# Designing an antibody Fv against a tRNA-binding protein

The target is a tRNA-binding protein from Flavobacteriales, or possibly one domain of it.

Target sequence: MLDNSLLNELDIRIGTIISVNKFPEARNPSYKLKINFGKYGILKSSAQITKLYKLENLINKQIIAVINIGSRKIANYNSECLILGAVDKESVFLLKPQEKALNGERVF

Starting Fv, with VH and VL each numbered sequentially: VH: QVQLQQPGSELVRPGASVKLSCKASGYPFTHYNTHWVKQRPGQGLEWIGNIDRDNGKANYNEKFKRKATLTVDTSSNTAYMELSSLTSEDSAVYFCTVFLARYWGQGTSVTVSS VL: DVVMTQTPLSLPVSLGDQASISCRSSQSLVFLEGLNFLHWYLQKPGQSPKLLIYKASDRASGVPDRFSGSGSGTDFTLKISRVEAEDLGVYFCSQVVSLPYTFGGGTKLEIK

All structures and outcomes here are computed predictions that no experiment has tested.

## The VH and VL loops

True or false: the variant with VH Arg53 to Gln and VL Tyr101 to Glu is predicted to bind less tightly than the starting design.

Prediction: True, it binds less tightly. The changes remove a positive charge from VH CDR2 and replace an aromatic ring in VL CDR3 with an acid. Neither design settles into a reliable position on the target, so contacts cannot explain the drop. The starting design remains the template, meaning the best design so far.

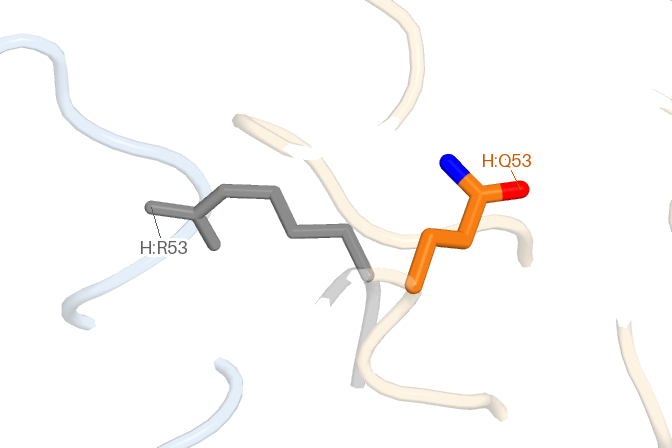
VH Arg53 to Gln, with the old binder laid onto the new pose and no target residue near enough to draw; close-ups show old side chains in gray, new ones in orange and target residues in blue. Throughout, dashed lines are the polar contacts of just the one model drawn; some don't hold up in repeat predictions, and the text doesn't count them.

What are VH Arg53 to Tyr and VL Ser98 to Asn likely to do to binding?

Prediction: Likely diminish it. VH53 becomes aromatic, and VL98, in CDR3, gains an amide. The placement is still uncertain. Both weaker variants lack Arg53, but each has another change, so its loss cannot be singled out. The template stays.

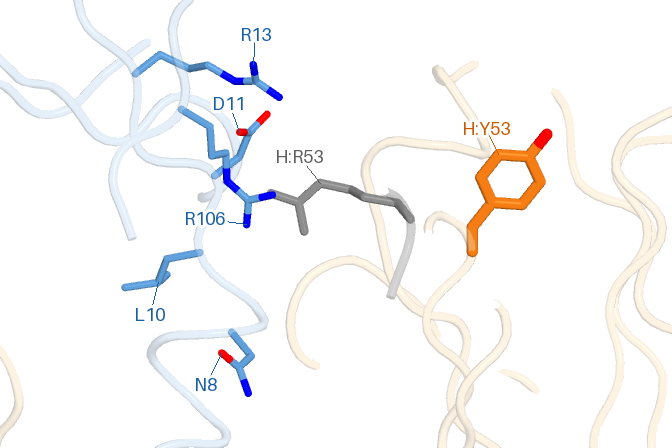
VH Arg53 to Tyr, with target Asn8, Leu10, Asp11, Arg13 and Arg106.

Does the variant with VH His31 to Leu and VL Phe31 to Asn hold onto the target as well as the template?

Prediction: No, it holds on less well. VH CDR1 becomes more hydrophobic and VL CDR1 more polar, but there is no trustworthy interface to show which matters. Both changes are dropped.

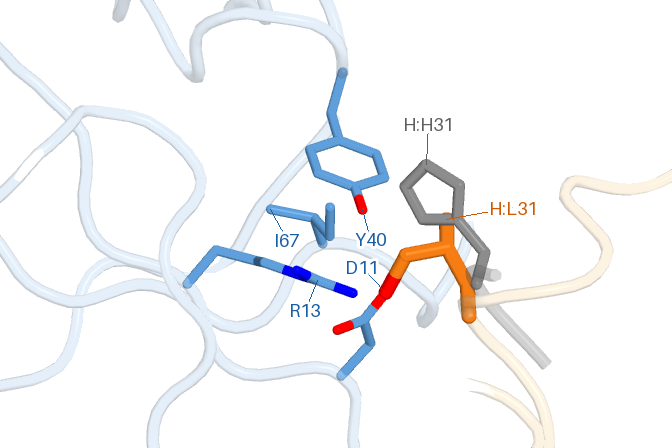
VH His31 to Leu, with target Asp11, Arg13, Tyr40 and Ile67.

Is there reason to worry that VH Leu100 to Tyr might harm binding?

Prediction: No, it seems to leave binding about the same. A larger, aromatic side chain in CDR3 does not give the Fv a dependable pose, and Leu100 stays.

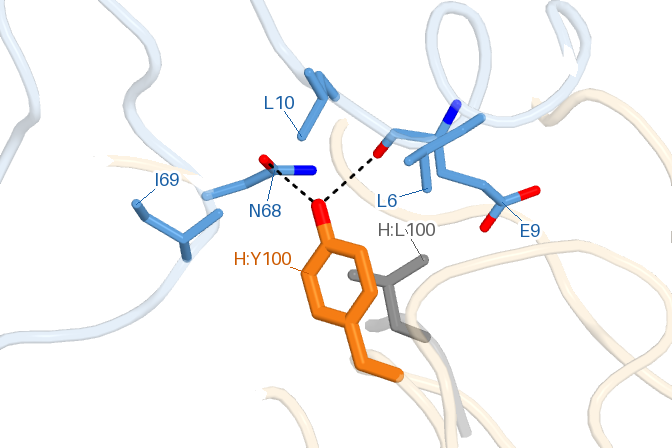
VH Leu100 to Tyr, with target Leu6, Glu9, Leu10, Asn68 and Ile69.

Weaker or stronger: the binder with VH Thr30 to Trp and VL Ser28 to Met?

Prediction: Neither, roughly. Both CDR1 loops trade a small polar residue for a larger hydrophobic one, yet the docking remains unresolved. The template is unchanged.

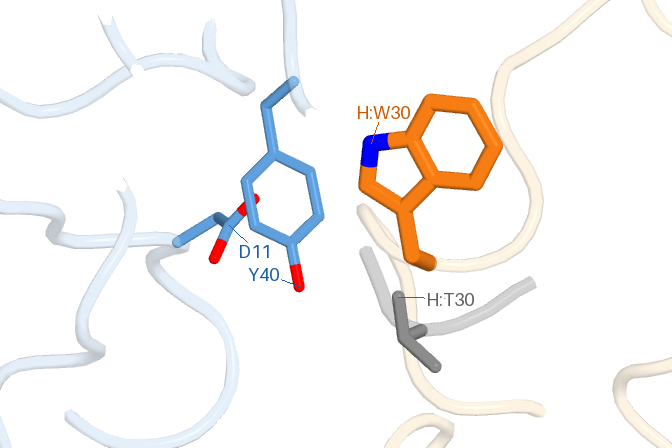
VH Thr30 to Trp, with target Asp11 and Tyr40.

## The CDR1 loops and their neighbours

True or false: the variant with VH His31 to Arg and VL Glu33 to Arg is predicted to bind less tightly than the template.

Prediction: False; it binds more tightly. A confident pose appears for the first time. VH Arg31 forms a salt bridge with target Asp11 and rests against Tyr40 and Ile67, although the target's positive Arg13 is close. VL Arg33 hydrogen bonds to the backbone of target Ile83 and lies against Val87.

Arginine's charged tip and long nonpolar stem plausibly suit such mixed surfaces, though neither change is tested alone. This variant becomes the template.

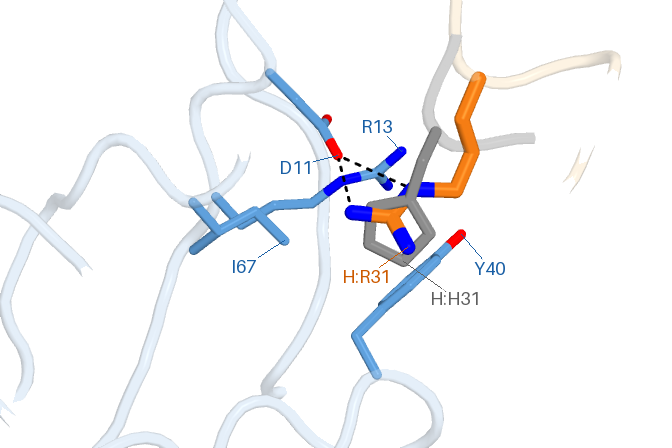
VH His31 to Arg, with target Asp11, Arg13, Tyr40 and Ile67.

What are VH Asn50 to Tyr and VH Leu100 to Glu likely to do to binding?

Prediction: Likely diminish it greatly. In the template, both residues meet target Glu9: Asn50, in CDR2, through a hydrogen bond and Leu100 through packing. The variant has no reliable pose. Tyrosine may crowd the site and the new glutamate may repel Glu9, but these possibilities cannot be separated. Neither change is kept.

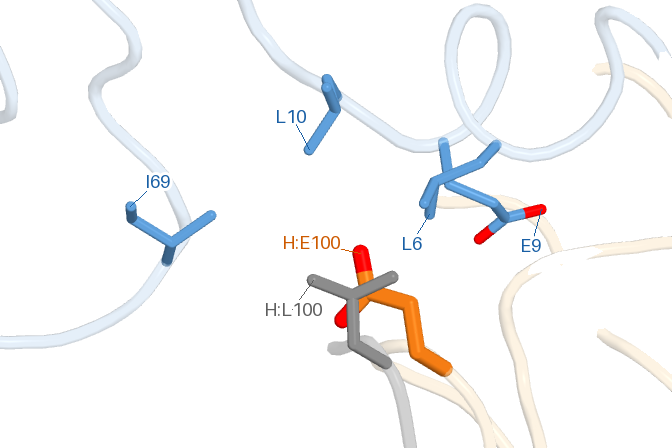
VH Leu100 to Glu, with target Leu6, Glu9, Leu10 and Ile69.

Does the variant with VH Arg31 to Tyr and VL Arg33 to Val hold onto the target as well as the template?

Prediction: Yes, about as well. VH Tyr31 gives up the Asp11 salt bridge and leans on target Arg13, while VL Val33 makes no lasting contact. VL Leu32 and Leu99 also lose packing. However, VH Tyr32 now hydrogen bonds to target Asp11, and VL Lys55 reaches Ile69.

These new contacts may offset the losses, so arginine is not the only workable choice. With no clear gain, the template keeps both arginines.

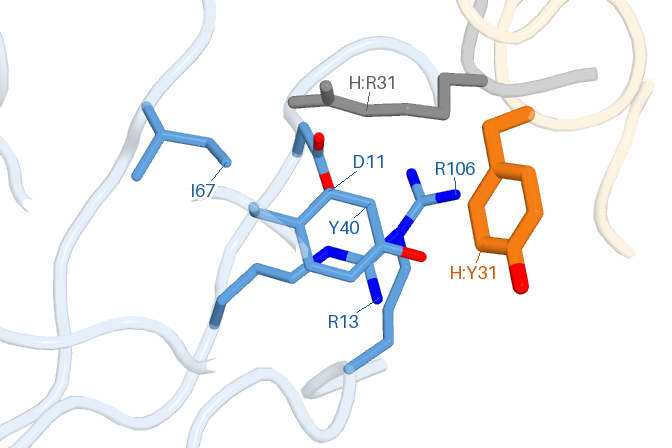
VH Arg31 to Tyr, with target Asp11, Arg13, Tyr40, Ile67 and Arg106.

## The CDR3 loops

Is there reason to worry that VL Val97 to Leu might harm binding?

Prediction: No, it should enhance it. Valine only grazes target Leu6, which sits in a helix, whereas the longer leucine packs against it. Better hydrophobic contact is the likely reason for the gain. VH Arg31 also shifts from target Asp11 and Tyr40 toward Arg106 and the Asn8 backbone. Leu97 joins the template.

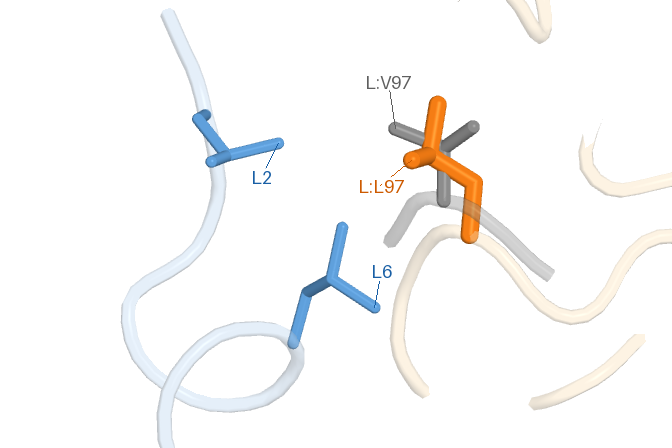
VL Val97 to Leu, with target Leu2 and Leu6.

Weaker or stronger: the binder with VL Val96 to Leu?

Prediction: Much weaker. Val96 also only brushes target Leu6, but the same substitution here leaves the Fv without a credible pose. The contacts do not say why. Perhaps this position supports the shape of the loop and has no room for leucine. Val96 stays.

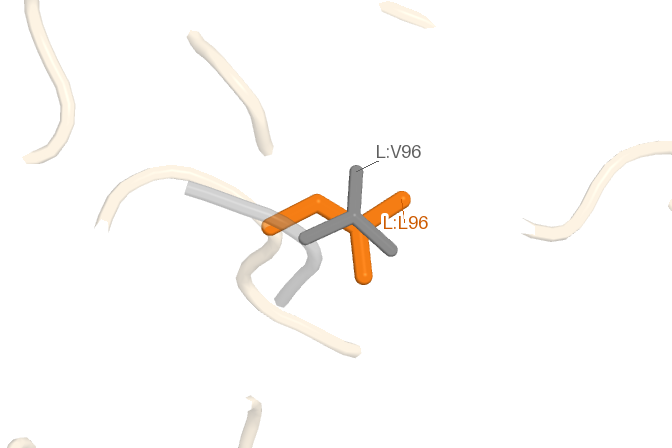
VL Val96 to Leu, with no target residue near enough to draw.

True or false: the variant with VH Asp52 to Asn and VH Leu100 to Tyr is predicted to bind less tightly than the template.

Prediction: True, it binds less tightly. Asp52 lightly touches target Asn8 and Arg106, while Asn52 hydrogen bonds to Asn8. Tyr100 keeps leucine's packing on target Glu9 and Ile69 and adds hydrogen bonds to Asn68 and the Glu9 backbone.

Elsewhere, VH Arg31 and Arg102 lose their bonds to the backbone of target Asn8 and Asn68, respectively. Those losses, or removing an acid near Arg106, may outweigh the local gains. The template stands.

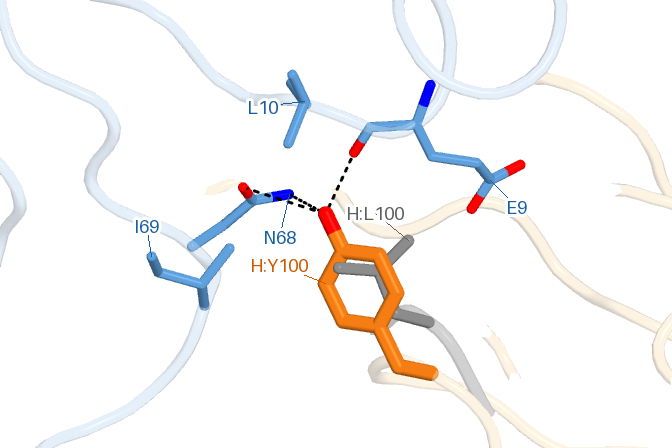
VH Leu100 to Tyr, with target Glu9, Leu10, Asn68 and Ile69.

What are VH Phe99 to Asn and VL Tyr101 to Trp likely to do to binding?

Prediction: Likely enhance it. Phe99 has no consistent contact, whereas Asn99 hydrogen bonds to Asn68 in a target loop. VL Trp101, like the tyrosine, only skims target Glu9. VH Arg31 returns to Asp11 and Tyr40, and VH Asn33 gains a hydrogen bond to Asn8.

Pairing one amide with another is a plausible benefit, but the tryptophan may also contribute. Both changes enter the template.

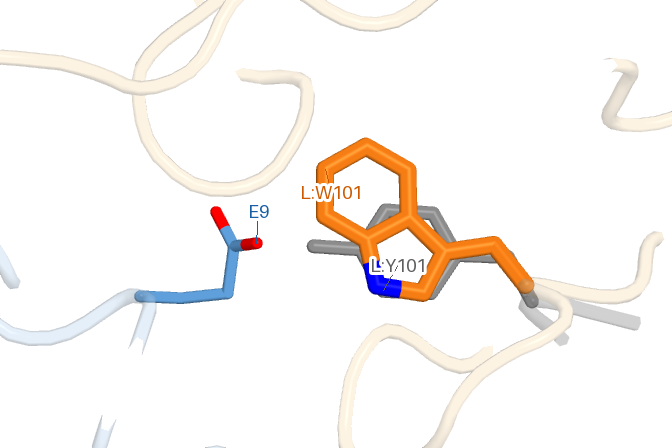
VL Tyr101 to Trp, with target Glu9.

## VH CDR3 and the surrounding loops

Does the variant with VH Arg102 to Met and VL Ser57 to Glu hold onto the target as well as the template?

Prediction: Yes, and even better. Met102 gives up arginine's hydrogen bond to the target Asn68 backbone, but VH Asn99 gains one there. In VL CDR2, Ser57 hardly reaches target Arg72, while the longer, negative Glu57 packs against it and forms a salt bridge. The backbones of VL Lys55 and Leu97 also gain hydrogen bonds to target Arg72 and Ser5, respectively.

The charge pairing is a likely contributor, though it is not isolated. Both changes are carried forward.

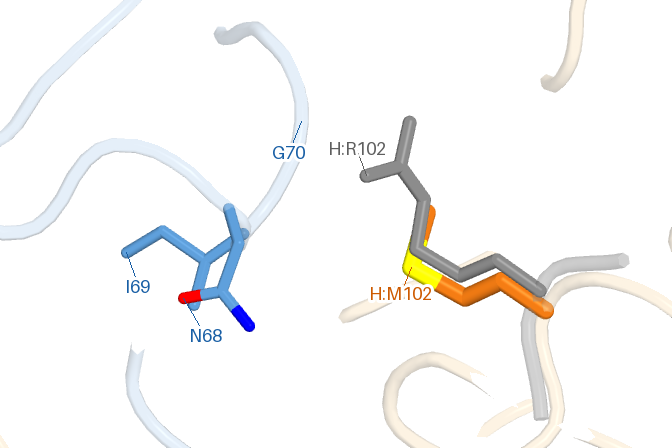
VH Arg102 to Met, with target Asn68, Ile69 and Gly70.

Is there reason to worry that VH Leu100 to Pro and VL Leu32 to Val might harm binding?

Prediction: Yes, binding is expected to worsen sharply. Pro100 loses leucine's packing on target Leu6 and Glu9 and only grazes Asn68. The shorter VL Val32 no longer reaches target Leu82. Some new packing appears elsewhere, but the Asp11 salt bridge goes, as do hydrogen bonds to the target backbone at Leu10 and Asn68.

Lost hydrophobic contact and a loop constrained by proline could both be responsible. The template keeps its leucines.

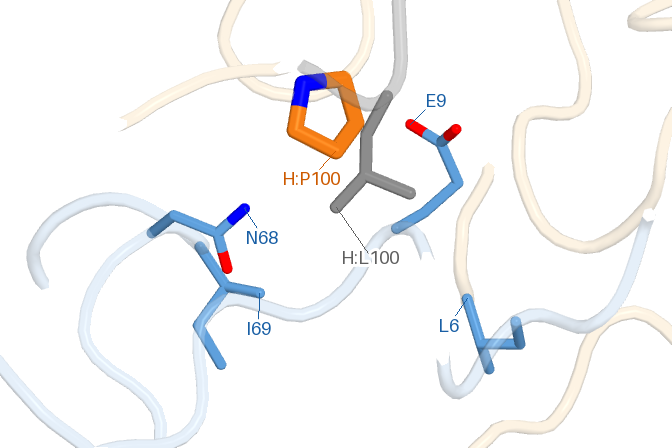
VH Leu100 to Pro, with target Leu6, Glu9, Asn68 and Ile69.

Weaker or stronger: the binder with VH Leu100 to Phe and VH Met102 to Arg?

Prediction: Weaker. Phe100 extends leucine's packing to target Leu10 and Ile69. Arg102 makes only light contact with target Asn68, Ile69 and Gly70, without regaining its earlier hydrogen bond. Despite gains in VL, VH Arg53 and Asn99 lose their bonds to the target backbone at Leu10 and Asn68, and VL Leu32 leaves Leu82.

Broader packing may come at the expense of these neighbouring contacts. Neither change is adopted.

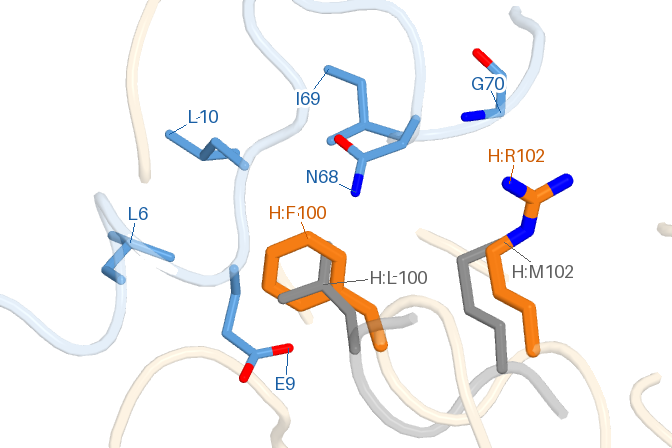
VH Leu100 to Phe and VH Met102 to Arg, with target Leu6, Glu9, Leu10, Asn68, Ile69 and Gly70.

True or false: the variant with VH Arg53 to Lys is predicted to bind less tightly than the template.

Prediction: False; binding is roughly equal. Arginine hydrogen bonds to the backbone of target Asn8 and Leu10, and lysine keeps only the Asn8 bond. Both sit near the like charge of target Arg106. The Leu10 bond therefore seems dispensable when a long, positive donor remains. Arg53 stays.

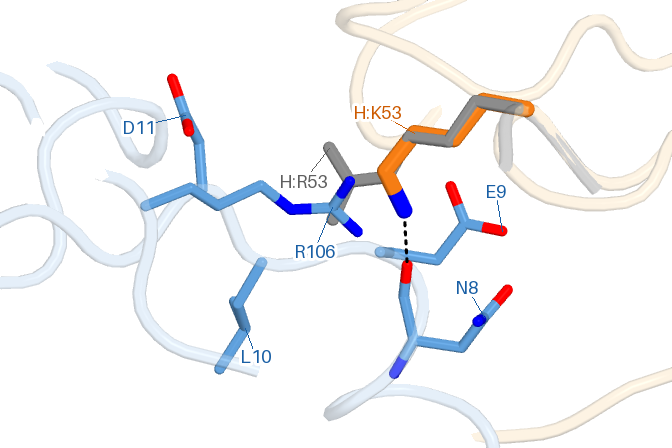
VH Arg53 to Lys, with target Asn8, Glu9, Leu10, Asp11 and Arg106.

What are VH Arg31 to His and VL Glu57 to Ser likely to do to binding?

Prediction: Likely diminish it greatly. Both changes restore starting residues. His31 hydrogen bonds to target Arg13 but loses the Asp11 salt bridge and Tyr40 packing. Ser57 loses the salt bridge to target Arg72, which now has the positive VL Lys55 nearby. VH Asn33 also loses its bond to target Asn8, and VH Arg53 its bonds to the target backbone.

Removing charge pairs from both chains plausibly loosens the whole interface, though the share of each is unknown. The template is retained.

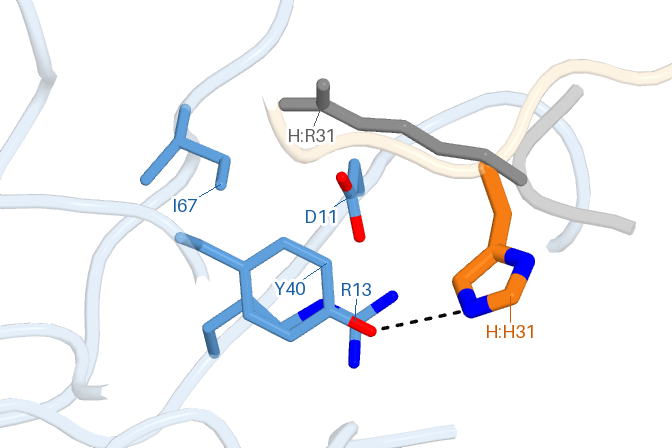
VH Arg31 to His, with target Asp11, Arg13, Tyr40 and Ile67.

## What the target wants from a binder

The best design carries VH His31 to Arg, Phe99 to Asn and Arg102 to Met, together with VL Glu33 to Arg, Ser57 to Glu, Val97 to Leu and Tyr101 to Trp. It has a confident modelled interface and is predicted to bind far better than the start.

Final sequence: VH: QVQLQQPGSELVRPGASVKLSCKASGYPFTRYNTHWVKQRPGQGLEWIGNIDRDNGKANYNEKFKRKATLTVDTSSNTAYMELSSLTSEDSAVYFCTVNLAMYWGQGTSVTVSS VL: DVVMTQTPLSLPVSLGDQASISCRSSQSLVFLRGLNFLHWYLQKPGQSPKLLIYKAEDRASGVPDRFSGSGSGTDFTLKISRVEAEDLGVYFCSQVLSLPWTFGGGTKLEIK

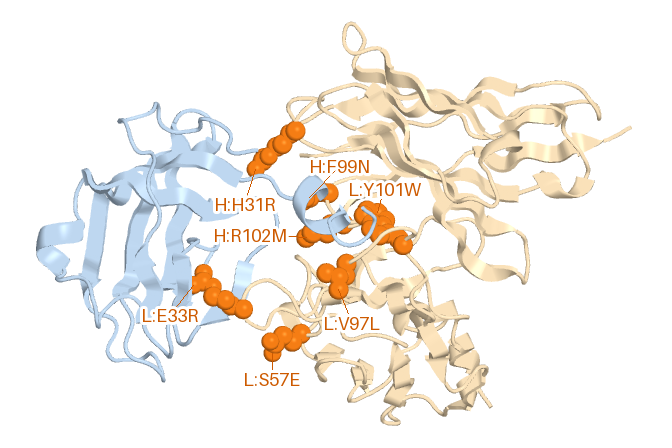
The final complex, with the target in pale blue, the binder in pale orange and side chains that differ from the start as orange spheres.

The predictions favor hydrophobic side chains around target Leu6, supplied by VL Phe31, Phe37 and Leu97 and VH Leu100. Leu97 is the only improvement isolated by a single change. VL Leu32 provides similar contact with target Leu82.

Polar parts of the target favor hydrogen-bond partners. VH Asn33, His35 and Asp52 serve target Asn8 and Glu9, and VH Asn99 pairs with Asn68. Long donors reach the target backbone: arginine or lysine at VH53, Arg at VL33 and Lys at VL55.

Charges are best matched locally, with acidic VL Glu57 and Asp58 at target Arg72, VH Asp54 at Arg106, and basic VH Arg31 at Asp11. The last has an alternative, since a variant with VH Tyr31, in which Tyr32 bonds to Asp11, fares about as well.

The predictions argue against leucine at VL96 and against removing the VH31 and VL57 charges together. They also favor keeping VH Leu100: once the Fv has a pose, variants with Glu, Tyr, Pro or Phe there all fare worse, although each carries a second change. Extra contacts are no guarantee of a gain, particularly when neighbouring loops lose their hydrogen bonds to the target backbone.